# Side-chain changes in a minibinder designed against a Microbacterium helix-turn-helix regulator

The starting design is an 86-residue, largely helical minibinder with no reliably predicted position on its target, a helix-turn-helix transcriptional regulator from Microbacterium. The target sequence may represent one domain of that protein. All structures and effects on binding described here come from computational prediction, and none is measured.

Target sequence: MTDGTAQIADKTRGVAAEKRLSQETIAATLGISRQAVNARFTGKVPFTAPEILTLAEATDLPVSRFFPERAS

Starting design: SRREEIIEFYRETFPELDEELTEEEIDALLSVKTKEDFFALFALILYQAAIREAEKKGEDIEEFVMRLYDRFVERFEEVTGYRILQ

Co-folded model of the target and the binder:
Amino acid sequence: MTDGTAQIADKTRGVAAEKRLSQETIAATLGISRQAVNARFTGKVPFTAPEILTLAEATDLPVSRFFPERAS
Amino acid sequence: SRREEIIEFYRETFPELDEELTEEEIDALLSVKTKEDFFALFALILYQAAIREAEKKGEDIEEFVMRLYDRFVERFEEVTGYRILQ
């Protein structure tokens, strides 16, 4: 039921915590403001596909880590 | 070209979506290194575009998104030859 924006935000916050990335570091990585990162982390604004790809590359994780889980 | 194939696939498969793929989105799709990431990224693009369109039309968001996603999976496998394990 919950849309994927909130779930992606949860996944991305989890990755940030695991990789010990500050919002400032994420903002620099994505080329957006720290406020914009916060809006995405709270689910108010969805991460875009290019943003997710950039984070996946920066953290050396597959893109799927940022999406709701599916059994493979 | 693969770029043109992606654009035509999106346009033909999702006529309900007024928005087209942006150059930034296409570039991202062309830059991914695995087919799993390619599928996941494309699904994200579709997911977000479908939500915006459903809100614009006043449709049930979950139903609209699910309908387009199911079509995406079937058409994507048919056109590209990728196997989707979802």

Each variant is built on the running best and compared with it. Mutations and numbered helices always belong to the binder.

## D37E + Q86T

Predicted binding is weaker. D37E lengthens an acidic side chain in helix 3, and Q86T shortens the polar residue at the C-terminus. Neither the starting design nor the variant settles on the target, so contacts cannot explain the difference. The starting design remains the running best.

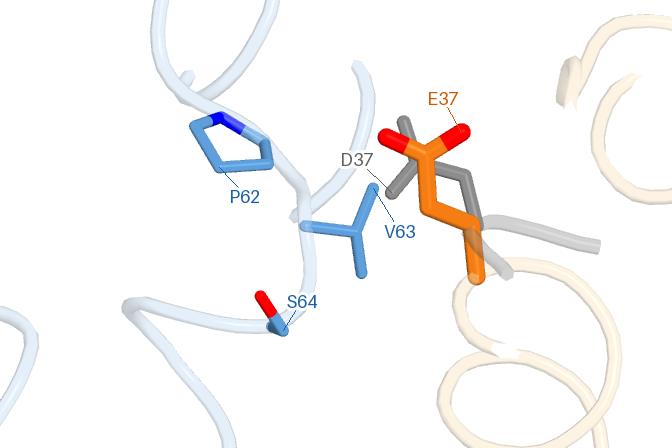
D37E near target P62, V63 and S64, with the old side chain gray, the new one orange and target residues blue, as in the other close-ups. Only one of the repeated predictions is pictured each time, with dashes for its possible hydrogen bonds; the text counts only contacts that most of the models share.

## S31K

The modelled interface improves, and the binder now adopts a defined pose. K31, in helix 2, lies against target L53. Lysine has a long hydrocarbon stem that can cover a leucine while leaving its charge exposed, and this reach, which serine lacks, probably helps locate the binder. S31K is carried forward.

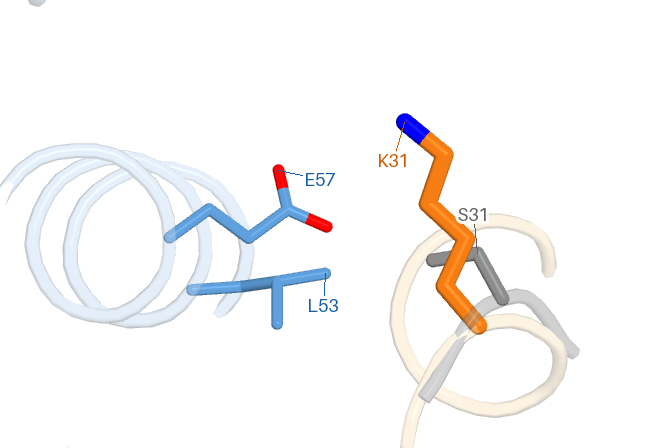
S31K with target L53 and E57.

## L41Y

This mutation brings a large predicted loss. L41, in helix 3, sits against a hydrophobic patch formed by target A49, I52, V63 and F67, and with tyrosine in its place the pose becomes uncertain again. A rigid ring tipped with a hydroxyl is probably a poor match for a site that accommodates leucine. L41 stays.

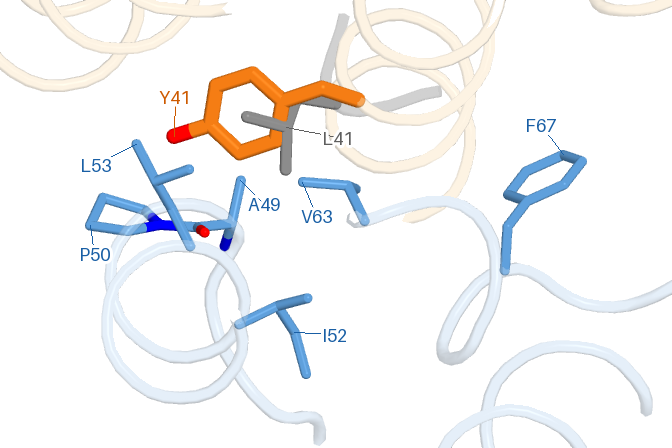
L41Y with target A49, P50, I52, L53, V63 and F67.

## A40L

Predicted affinity increases sharply. A40, in helix 3, reaches only target F67, whereas leucine keeps that contact and extends to target V63 and S64. The larger side chain appears to fill space that alanine leaves open, burying more nonpolar surface beside L41. The variant becomes the running best.

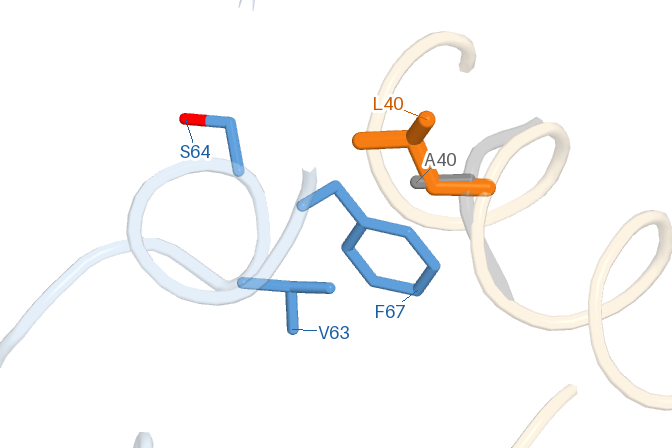
A40L with target V63, S64 and F67.

## F72L

Predicted binding is essentially unchanged. Position 72 lies in helix 4, and neither phenylalanine nor leucine makes a persistent contact with the target, which fits the lack of effect. The mutation is not kept.

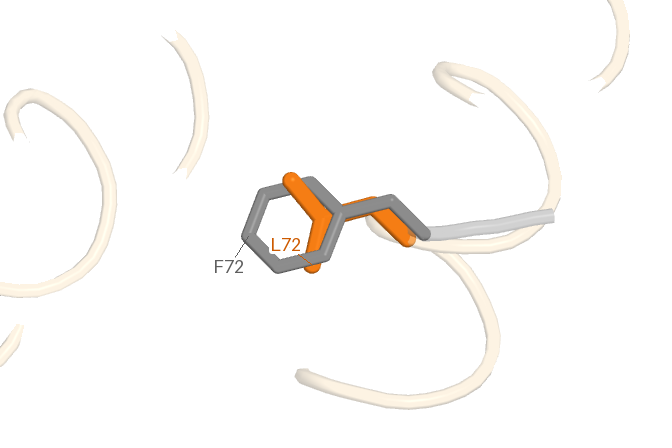
F72L, with no target residue near enough to be drawn.

## D37N + L41F

The modelled interface deteriorates severely. In the running best, D37 rests on target V63, and L41 contacts target A49, I52, L53 and V63. The variant has no dependable pose. Its resemblance to L41Y suggests that an aromatic ring at position 41 fits badly even without a hydroxyl, although removal of the charge at position 37 may contribute. Both mutations are discarded.

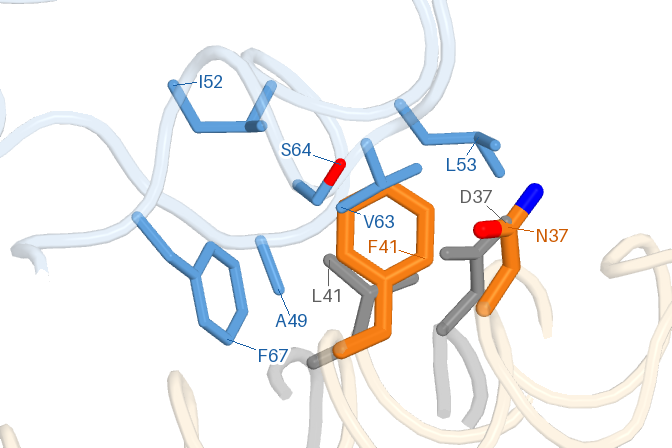
L41F and D37N with target A49, I52, L53, V63, S64 and F67.

## L44I + M66F

Predicted binding is much weaker. L44, in helix 3, spans target I8, A49 and F67, but isoleucine retains only F67. In helix 4, M66 touches target M1, and phenylalanine does not hold that contact. Nearby packing also loosens, with binder L40 leaving target V63 and binder L41 leaving target L53.

Isoleucine branches closer to the backbone than leucine, so it may fit this surface less well and unsettle its neighbours. The variant does not separate that effect from M66F, and neither mutation is kept.

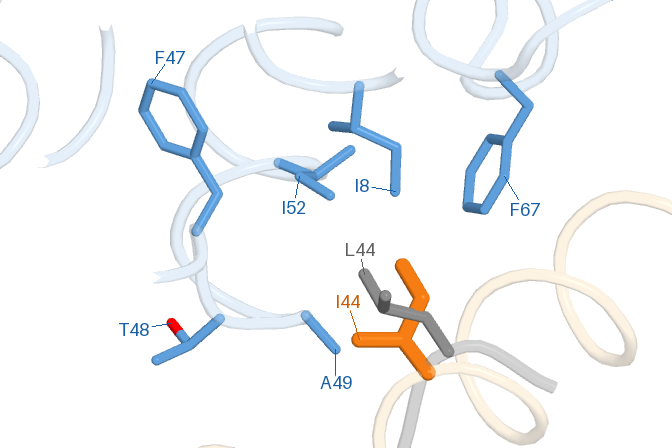
L44I with target I8, F47, T48, A49, I52 and F67.

## K31S + D37N

The pair produces a large predicted loss. In the running best, K31 both covers target L53 and forms a salt bridge with target E57. Serine only grazes L53 and cannot supply the charge pair, while N37 remains against target V63 as D37 does. These contacts and the earlier S31K result point toward the loss of lysine, though a cost from D37N cannot be excluded. K31 and D37 stay.

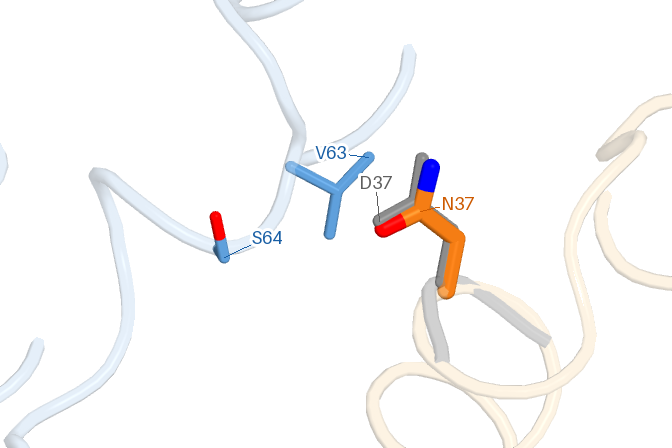
D37N with target V63 and S64.

## A43S

Predicted affinity holds level. Although position 43 is in helix 3, neither alanine nor serine engages the target consistently. The added hydroxyl therefore seems to have little bearing on the interface, and A43 is retained.

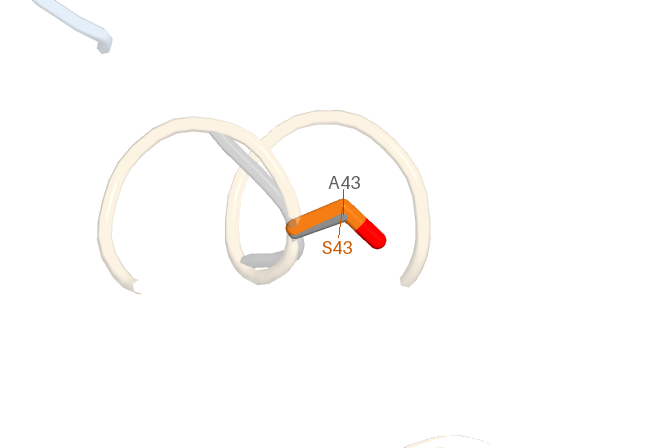
A43S, with no target residue within drawing range.

## M66E + L85M

There is no appreciable predicted gain or loss. Glutamate at position 66 gives up the contact with target M1. In the C-terminal loop, M85 preserves the hydrogen bond that the L85 backbone makes to target R70, as is plausible for a bond that does not use the side chain. The M1 contact thus looks dispensable, which casts more suspicion on L44I in the earlier L44I + M66F variant. The running best is unchanged.

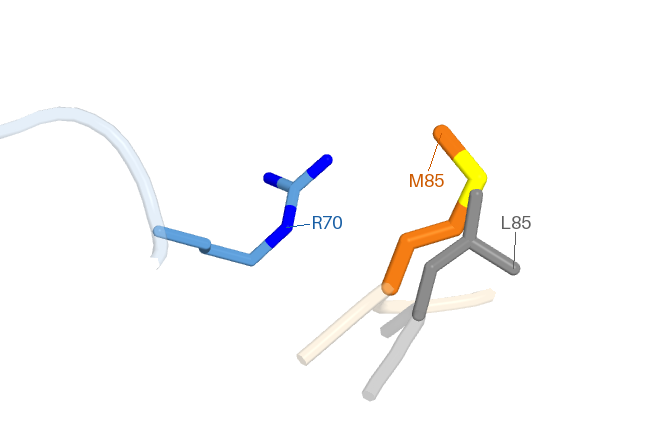
L85M with target R70.

## Q48N + V79A

Predicted binding is improved. Q48, in helix 3, hydrogen-bonds to the backbone of target F47. The shorter asparagine keeps this bond and also lies against target P46. Position 79, in helix 4, has no lasting target contact as either valine or alanine.

The surrounding contacts shift as well: binder L44 exchanges target I8 for I52, and binder Y47 gains a hydrogen bond to target T2. A shorter amide may seat helix 3 more snugly against the target loop, but an indirect effect of V79A is possible. Both mutations are carried forward.

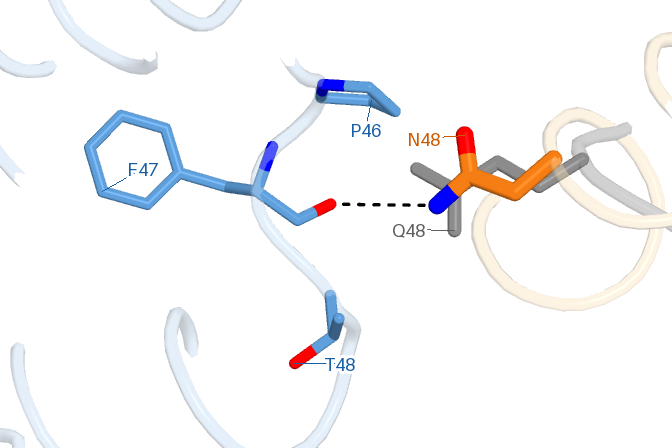
Q48N with target P46, F47 and T48.

## K57R

The modelled interface is neither better nor worse. This mutation in helix 3 preserves a positive charge at a position where neither side chain stays in touch with the target. K57 is kept.

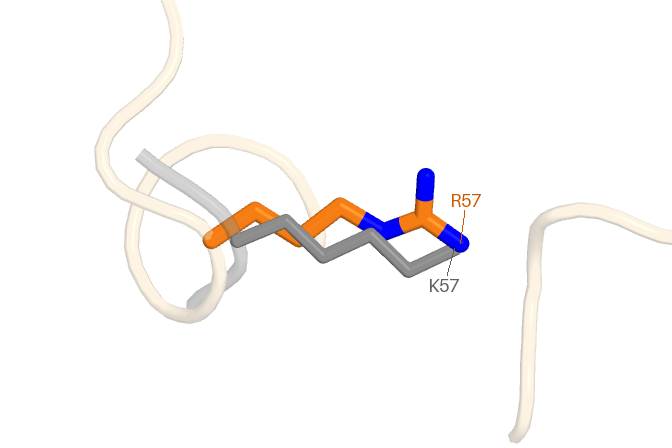
K57R, with no target residue close enough to show.

## L85N

Predicted binding stays about the same. The backbone hydrogen bond from position 85 to target R70 gives way to a glancing contact. That bond, made from a terminal loop that may be mobile, appears to contribute little. The mutation is not adopted.

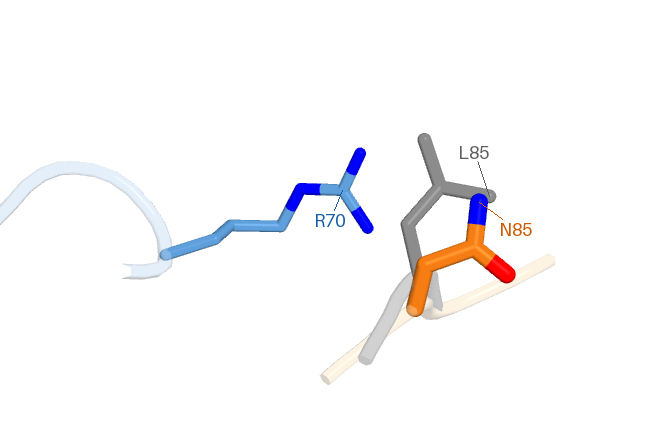
L85N with target R70.

## N48S

Predicted affinity decreases sharply. Serine loses both the packing against target P46 and the hydrogen bond to the target F47 backbone. Binder L44 also loses target I52, and binder Y47 loses its hydrogen bond to target T2.

This single mutation shows the importance of position 48 in the model. Serine can form hydrogen bonds, but it is probably too short to reach the backbone that glutamine and asparagine both engage. N48 stays.

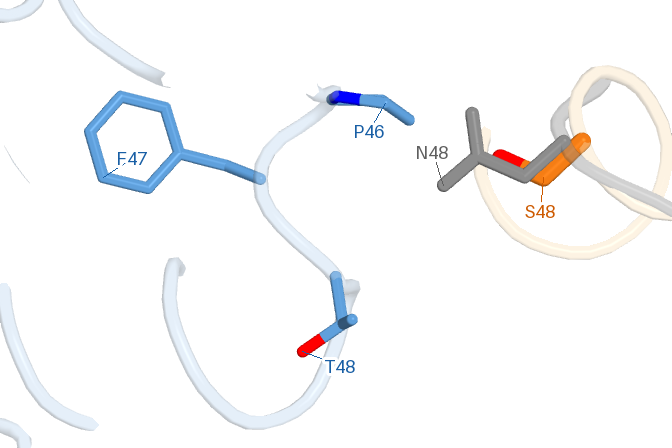
N48S with target P46, F47 and T48.

## D37L + L41I

Predicted binding is greatly reduced. The binder no longer takes a well-defined position, so the contacts of D37 with target V63 and of L41 with the hydrophobic patch have no reliable counterparts. Isoleucine matches leucine in size, which suggests that position 41 may be sensitive to shape as well as bulk. However, D37L also replaces a charged side chain with a nonpolar one and could share responsibility. Neither is retained.

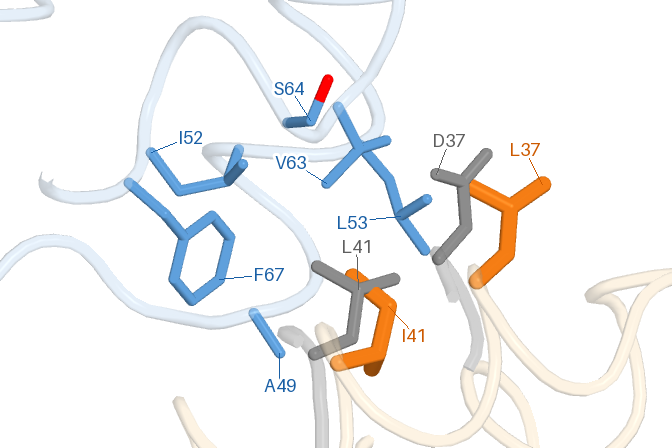
L41I and D37L with target A49, I52, L53, V63, S64 and F67.

## N48V + L85G

The result is a predicted loss. Valine still contacts target P46, but its side chain cannot hydrogen-bond to the target F47 backbone, and G85 only brushes target R70. Elsewhere, binder A28 leaves target P50, binder L41 leaves target L53, and binder Y47 no longer hydrogen-bonds to target T2.

Because position 85 has tolerated other substitutions, the missing amide at position 48 is the likelier cause, although glycine could add flexibility of its own. The running best stands.

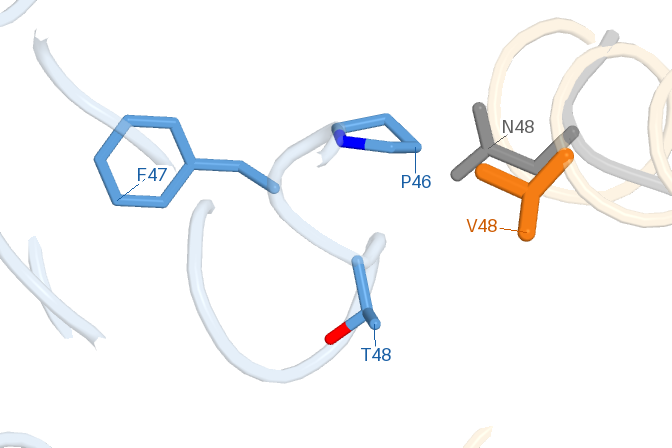
N48V with target P46, F47 and T48.

## Y47M + I84K

Predicted binding is stronger. Y47, in helix 3, lies against target T2 and G4 and hydrogen-bonds to T2 and the G4 backbone. Methionine keeps only the packing against G4. In the C-terminal loop, I84 marginally touches target R70, and lysine has no stable target contact.

The contacts do not explain the gain, and neither mutation is tested alone. The result does indicate that the tyrosine hydrogen bonds are not essential, so their disappearance in the position 48 variants need not account for those predicted losses. Both mutations enter the running best.

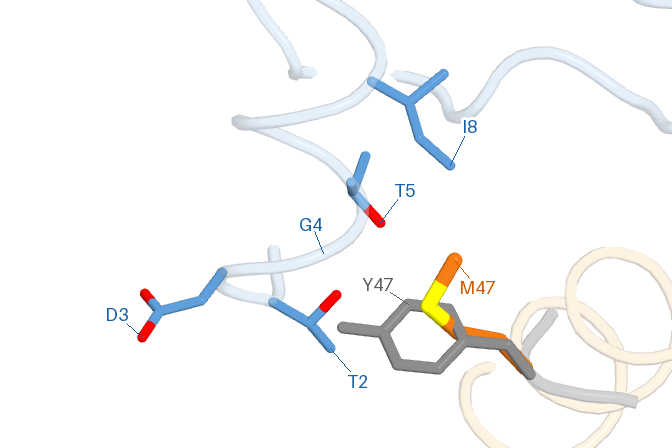
Y47M with target T2, D3, G4, T5 and I8.

## L85N in the Y47M + I84K background

Predicted binding is again little changed. L85 now only skims target S72, and asparagine makes a similarly faint contact with target R70. Exchanging these marginal contacts appears immaterial, and L85 is retained.

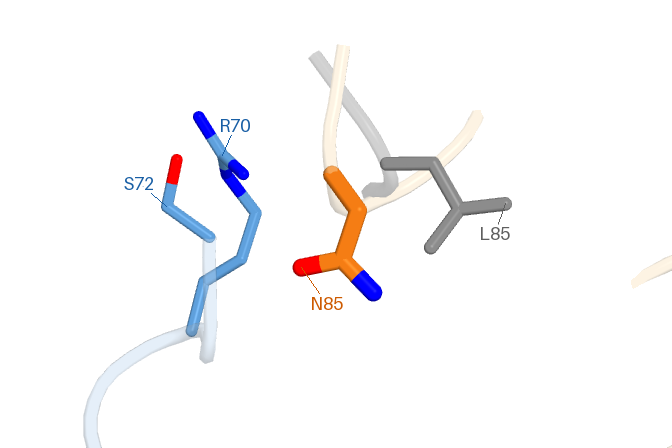
L85N with target R70 and S72.

## Final design

The best design overall carries S31K + A40L + Y47M + Q48N + V79A + I84K. Its predicted binding is much stronger than that of the starting design, and its interface is modelled with confidence.

Final sequence: SRREEIIEFYRETFPELDEELTEEEIDALLKVKTKEDFFLLFALILMNAAIREAEKKGEDIEEFVMRLYDRFVERFEEATGYRKLQ

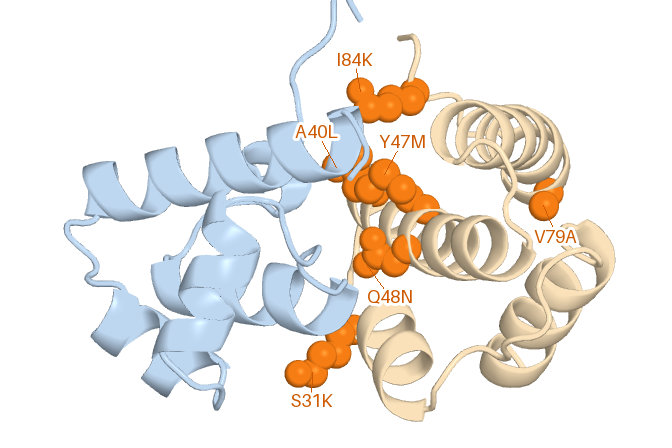
The final complex, with the target pale blue, the binder pale orange and side chains that differ from the start shown as orange spheres.

## What the target favors in a binder

The predictions favor a helix that lays aliphatic side chains across target A49, I52, L53, V63 and F67. Binder L40, L41 and L44 form this core, with I45 on target A49 and D37 on target V63. Leucine is clearly preferred to alanine at position 40. Aromatic residues at position 41 are best avoided, and isoleucine at 41 or 44 is suspect, although it appears only in paired mutations. Position 37 is never changed alone, so retaining aspartate is the cautious choice.

Beside the core, the predictions favor an amide at binder position 48 that reaches the target F47 backbone, with asparagine also covering target P46. Serine, and probably valine, are poor substitutes. Position 31 suits lysine, whose stem covers target L53 and whose charge can pair with target E57, although that salt bridge is absent from the final model.

At the margins, binder E25 and A28 meet target P50, binder M47 meets target G4, and binder I51 and E62 meet target T2. E62 also lies near the like-charged target D3, a possible liability that remains untested. The substitutions tried alone at binder positions 43, 57, 72 and 85 make little predicted difference. Overall, the predictions favor well-fitting leucines on the hydrophobic patch, flanked by a lysine on one side and a backbone-binding amide on the other.